# A helical minibinder against an EthD domain protein

The starting design is a 74-residue minibinder with four helices, modelled against an EthD domain-containing protein from Pseudonocardiaceae. It sits with its fourth helix on a mostly helical part of the target. All structures and outcomes here are computed rather than measured, with each effect judged by how a structure prediction model rates the interface.

Target sequence: MIKYIALYRRPSDPDFDARYLASHLPLVAKTPGLVRTELGRVTRTYLPGFLGDAEPHLIAEMYFESHESMRAALRTPEWKAAGENLAEIGGIELVAMFAAEILDYSAPDADR

Starting binder: SKEEIEEIAEEFKKNDGNDEENKKLVRIIERYLREAPITDTVIKRRLESAAEAIKEGDLMMFFVAVSILRKLEQ

Modelled complex:
Amino acid sequence: MIKYIALYRRPSDPDFDARYLASHLPLVAKTPGLVRTELGRVTRTYLPGFLGDAEPHLIAEMYFESHESMRAALRTPEWKAAGENLAEIGGIELVAMFAAEILDYSAPDADR
Amino acid sequence: SKEEIEEIAEEFKKNDGNDEENKKLVRIIERYLREAPITDTVIKRRLESAAEAIKEGDLMMFFVAVSILRKLEQ
């Protein structure tokens, strides 16, 4: 299983979170192959400076069965629509994006 | 150019198939990386990464690249 991670720095617009929840996440949820989404609001930064002077604010984690499933999902019109909406609500200016493989605690079977 | 970027962005929104628009945008990005005096290394790295993701088919990264290019054009 793999996840696509969107990390958002603090927006200047106080209504960003409301627009994200109301318009962006419903569009993301339409993406074929998406297993689930988890959304977290950062309540505290313990070791600042990792993002330069940016302050992390919101973390969205989108789960997929495999790298192949995720790559196929990123090519869909549903993912395109989510991207267009993200631009419209001002999220592109705030976001860093990652893909990460989910590792097993008891028997990590990742390569190196 | 600014007009070039906006034309491609409008066609991308309208089109169901996006290969031609993606190729055009990648060519613009590669021209900027080659010819423009981009002194901010973070912007340069973000533009390079967006181009690679667009080549891999990530349709959201088209909007990311357009946003970066718009800022370079003011």

Along binder helix 4, L59 lies against target R75 and K80 and forms a backbone-to-backbone hydrogen bond with target L74. Binder M60 covers target W79, A82, G83 and M97, while binder F63 rests on target K80, G83 and E84. Further along, binder V64 meets target I92, and binder S67 and K71 engage target E93. Just before this helix, binder D58 hydrogen-bonds to target Y4 and W79. Binder helix 1 and the following loop add contacts with target K80 and E84.

Each step mutates the binder and is compared with the baseline, the best design up to that point.

## The aromatic residues beside target K80

In step 1, F63Y leaves predicted binding unchanged. Tyrosine adds a hydroxyl to the helix 4 ring, which stays against target G83 and E84 but loses its contact with K80. Glycine has no side chain, so G83 offers a flat patch that probably suits either ring. The baseline keeps F63.

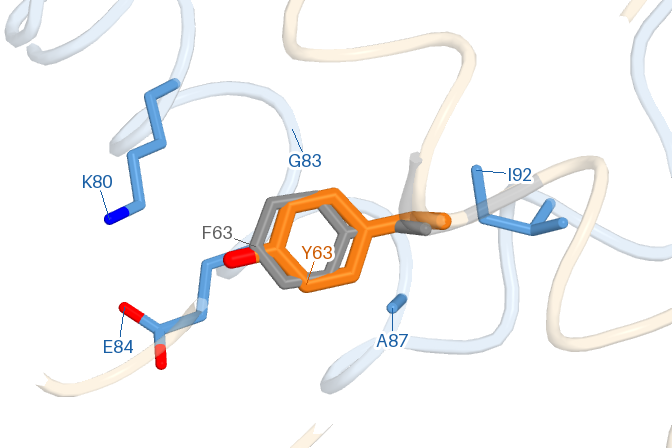
F63Y near target K80, G83, E84, A87 and I92, with the old side chain in gray, the new one in orange and target residues in blue. Here and below, any dashes link polar atoms that lie close in one sampled model; the description keeps to bonds found in a majority of the models.

Step 2, F12Q in helix 1, also makes no difference to predicted binding. Like phenylalanine, glutamine lies against target K80 and keeps a hydrogen bond to it through the binder backbone, which needs no particular side chain. Binder S67 picks up a contact with target I92, without evident benefit, and F12 stays.

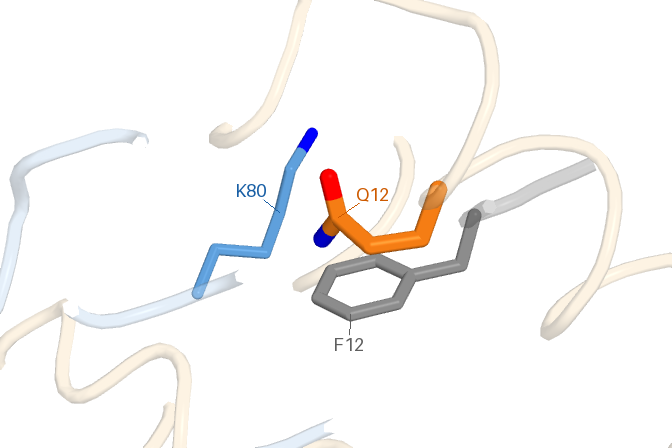
F12Q beside target K80.

With F63L in step 3, predicted binding is reduced. Leucine still touches target G83 and E84 but not K80, and the salt bridge from binder K71 to target E93 disappears. Tyrosine gives up K80 at no cost, so that loss is an unlikely explanation. More plausibly, branched leucine covers this surface less well than a flat ring does. The mutation is dropped.

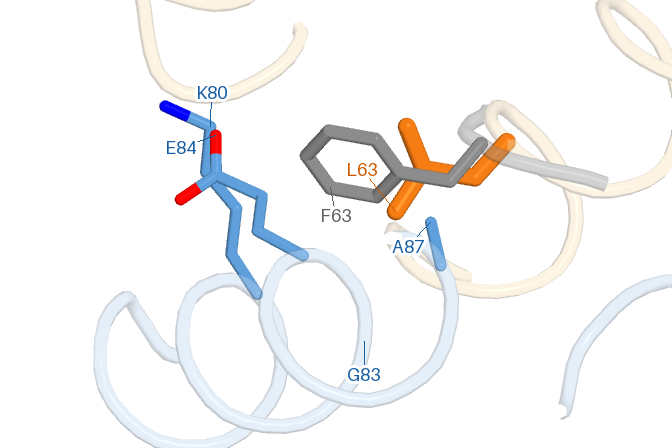
F63L with target K80, G83, E84 and A87.

## Helix 4 and the turn leading into it

Step 4 tests D58E, which is predicted to weaken binding. Aspartate in this loop hydrogen-bonds to target Y4 and W79 while resting against L74. Glutamate keeps only the L74 contact. The charge is the same, so the extra methylene probably carries the carboxylate out of position for those bonds. The baseline is retained.

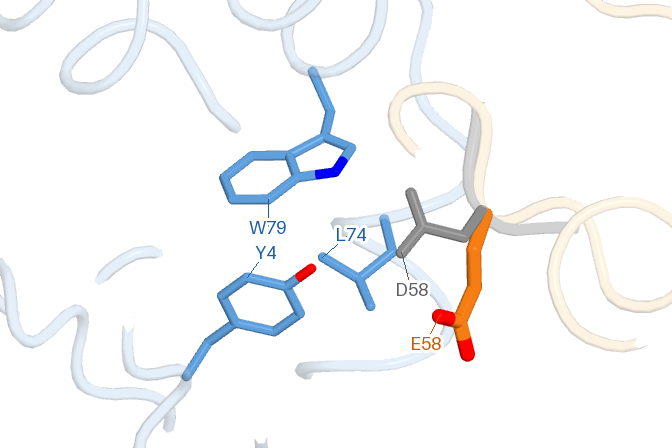
D58E among target Y4, L74 and W79.

In step 5, V64A is predicted to strengthen binding. Alanine still touches target I92, and elsewhere binder S67 gains a contact with I92 and binder K13 forms a salt bridge with target E84. The smaller side chain may let helix 4 settle more comfortably, and alanine generally favors a helix more than β-branched valine does. V64A enters the baseline.

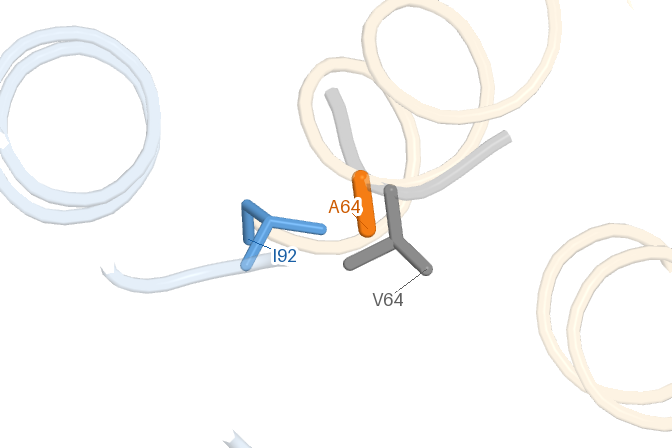
V64A next to target I92.

Step 6 is E56K, and predicted binding is unchanged. This helix 3 residue hydrogen-bonds to target R75 through its backbone both before and after the mutation. The tolerance of a charge reversal suggests that the side chain contributes little. E56 remains.

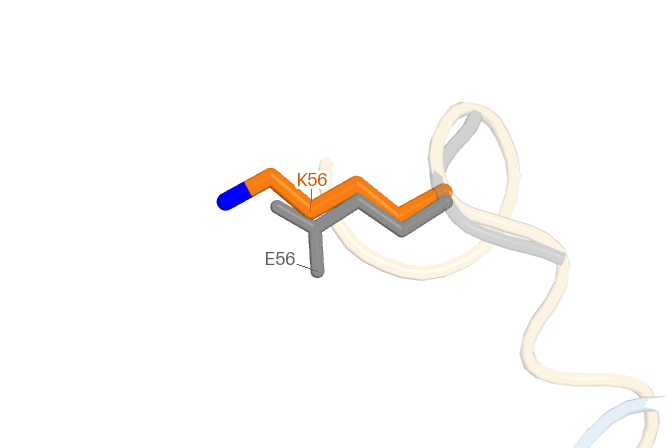
E56K, with no target residue close enough to be drawn.

## The surface from target W79 to M97

Step 7 combines M60N+S67V, and predicted binding is sharply reduced. The model can no longer place the binder with confidence, so there are no new contacts to read. In the baseline, M60 spans target W79, A82, G83 and M97, and S67 touches target I92. Short, polar asparagine seems a poor match for a largely nonpolar patch, while valine adds branching to helix 4. Either could be responsible, and neither is kept.

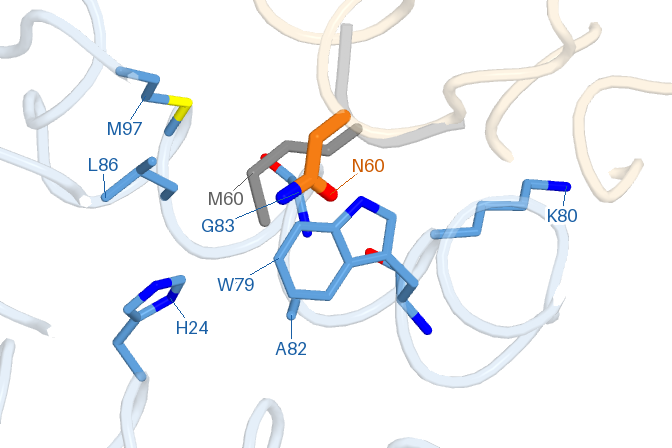
M60N, with the variant laid onto the earlier design's pose, near target H24, W79, K80, A82, G83, L86 and M97.

R46Q, in step 8, is predicted to weaken binding greatly. In the current baseline, this helix 3 arginine hydrogen-bonds to the backbone of target I92 and V95. With glutamine, no reliable binding arrangement emerges. The shorter, neutral side chain may lack the reach, or the arginine may help organize the binder itself; the contacts cannot decide between these. R46 stays.

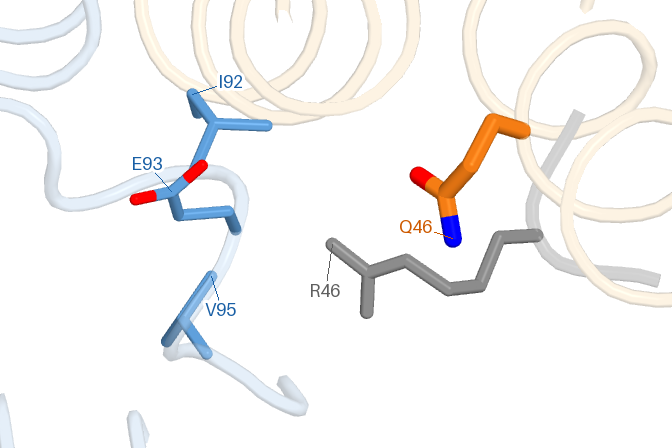
R46Q, with the variant laid onto the earlier design's pose, near target I92, E93 and V95.

For M60L+M61Y in step 9, predicted binding is again much reduced. Leucine keeps target W79, G83 and M97 but loses A82. Binder M61 only grazes target Y4 and M97, whereas tyrosine hydrogen-bonds to Y4 and rests on M97. A new hydrogen bond is thus no guarantee of improvement. Leucine may fit less well than flexible methionine, or tyrosine may crowd the site, but the pair cannot be separated and is discarded.

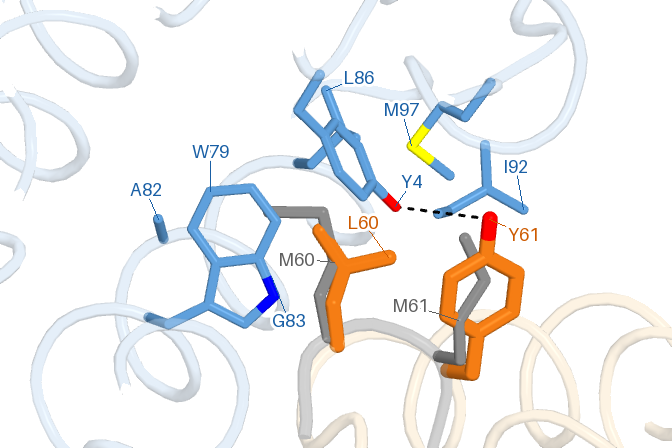
M60L+M61Y with target Y4, W79, A82, G83, L86, I92 and M97.

## Helix 1 and the loops

Step 10 introduces G17D, and predicted binding is improved. Glycine, in the loop after helix 1, just brushes target K80, and aspartate has no lasting contact with the target. The contacts do not explain the gain, although a less flexible loop or a general attraction to K80 is conceivable. G17D joins V64A in the baseline.

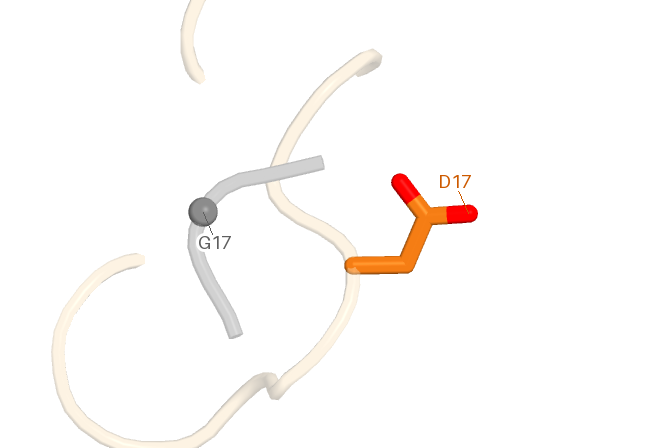
G17D, with the old binder laid onto the new pose and no target residue close enough to be drawn.

In step 11, K13Y is predicted to weaken binding substantially. Lysine in helix 1 lies against target E84 and forms a salt bridge with it, whereas tyrosine keeps only the packing. Binder F63 trades target K80 for A87 and I92, binder S67 gains a hydrogen bond to target E93, and binder R46 loses its bonds to the target backbone. A bulky neutral ring may suit the acidic E84 poorly, though with so much rearranged the cost cannot be assigned to one contact. K13 is retained.

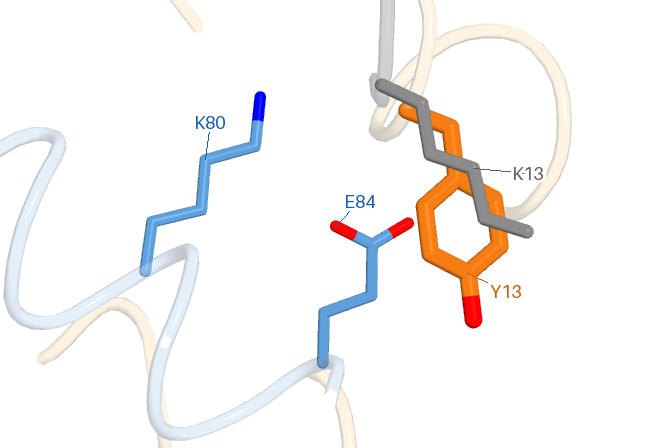
K13Y beside target K80 and E84.

With N15H+D58L in step 12, predicted binding is severely reduced, and the model finds no trustworthy placement. In the baseline, the backbone of binder N15 bonds to target K80, while binder D58 touches target L74 and hydrogen-bonds to W79. A leucine side chain cannot make that bond, which fits the result for D58E, but histidine may also disturb its own loop. Both mutations are dropped.

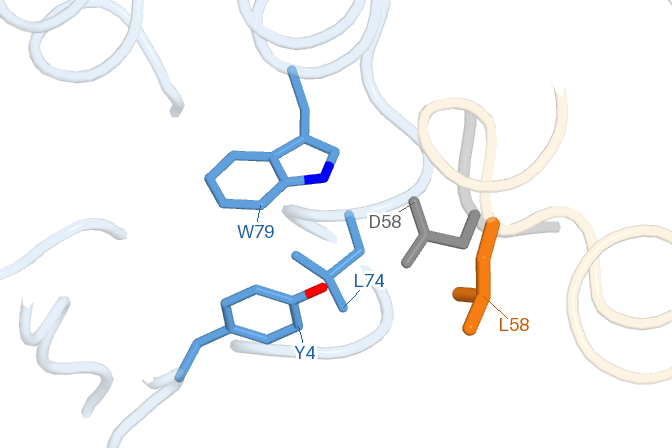
D58L among target Y4, L74 and W79.

Step 13, S1G+D58N, is predicted to strengthen binding. Binder position 1 has no persistent target contact in either form. Asparagine keeps target L74 and W79 and restores the hydrogen bond to Y4, which the starting design has but the current baseline lacks. It offers the reach of aspartate without the charge, which may suit a partly buried site. D58N is the likelier contributor, although it is not tested alone.

Elsewhere, binder N18 gains packing against target K80, binder F63 reaches target A87, and binder S67 hydrogen-bonds to target E93. The salt bridge from binder K13 and the bonds from binder R46 to the target backbone disappear. Those particular contacts therefore seem dispensable here, even though replacing either residue is costly in the earlier steps. Both S1G and D58N enter the baseline.

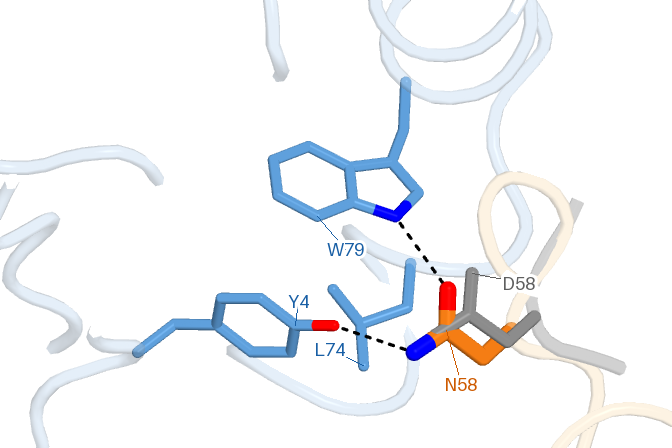
D58N among target Y4, L74 and W79.

## Helix 2 and the ends of helix 4

Y32R in step 14 leaves predicted binding unchanged. Neither side chain at this helix 2 position holds a contact with the target. Binder R46 regains its bond to the backbone of target V95, and binder M61 and K71 pack against target M97 and E93, respectively. Meanwhile, the new packing of binder N18 and F63 from step 13 is lost. These shifts bring no net gain, so Y32 stays.

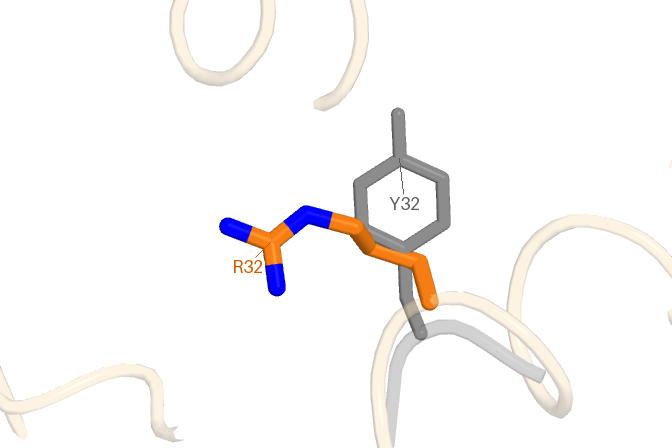
Y32R, with no target residue close enough to be drawn.

Step 15 pairs L59Y+S67W, and predicted binding is reduced. Tyrosine preserves the backbone bond to target L74 and the packing on R75 and K80. Tryptophan replaces the serine hydrogen bond to target E93 with packing against I92 and E93. Binder K71 loses its salt bridge to E93 and binder F63 loses target A87, although binder K13 regains its salt bridge and binder M61 touches target M97. Crowding of the polar contacts around E93 is a plausible cause, but L59Y cannot be excluded. The pair is set aside.

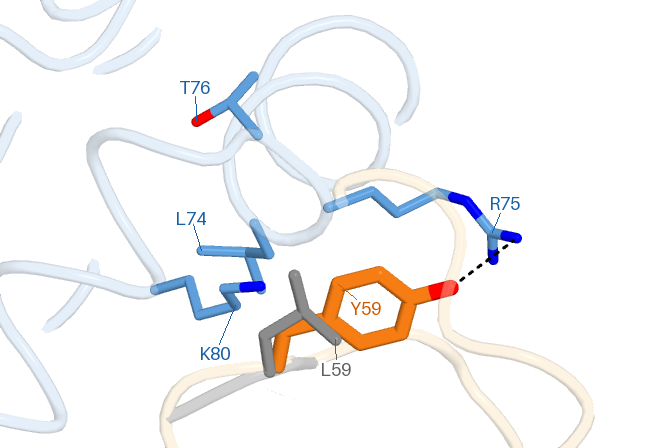
L59Y with target L74, R75, T76 and K80.

In step 16, I28L has no appreciable effect on predicted binding. It exchanges similar hydrophobic side chains in helix 2, and neither makes a stable contact with the target. The baseline keeps I28.

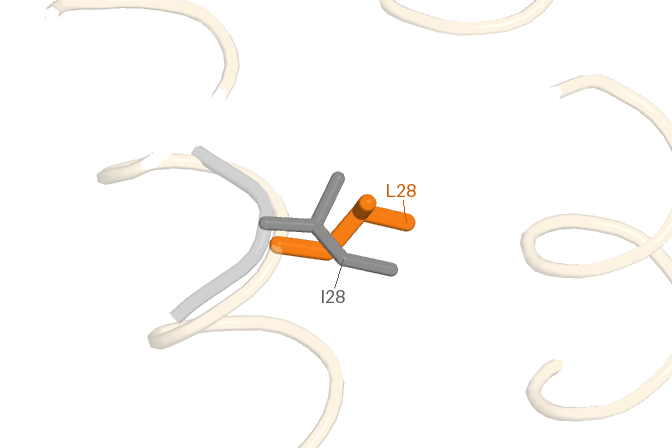
I28L, with no target residue close enough to be drawn.

## The resulting interface

The best design is the baseline from step 13, carrying S1G+G17D+D58N+V64A. Its predicted binding is greatly improved over the start, and its interface is modelled with confidence.

Final binder: GKEEIEEIAEEFKKNDDNDEENKKLVRIIERYLREAPITDTVIKRRLESAAEAIKEGNLMMFFAAVSILRKLEQ

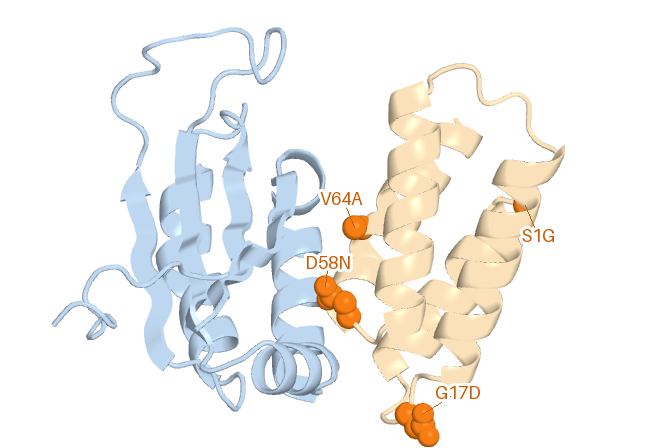
The whole final complex, with the target in pale blue, the binder in pale orange and the side chains that differ from the start as orange spheres.

The predictions favor a binder whose interface is carried by helix 4 and the turn before it. Binder position 58 calls for a short hydrogen-bonding side chain toward target Y4 and W79, with asparagine in the best design and glutamate disfavored. Position 63 suits an aromatic ring over target G83 and E84, and position 64 prefers alanine to valine against target I92. Binder L59 beside target R75 and K80, M60 over target W79 and M97, and small, polar S67 beside target E93 are best retained, although the evidence comes only from paired mutations. Binder K71 supplies a positive partner for E93, and its salt bridge is absent from two variants with reduced predicted binding.

Around this core, the predictions favor binder K13, D17 and R46, for reasons the contacts only partly reveal, while binder positions 12, 28, 32 and 56 tolerate the substitutions tried. They argue against lengthening the side chain at 58, losing the ring at 63, putting tyrosine at 13 or glutamine at 46, and adding bulky aromatics along helix 4 merely to make more contact.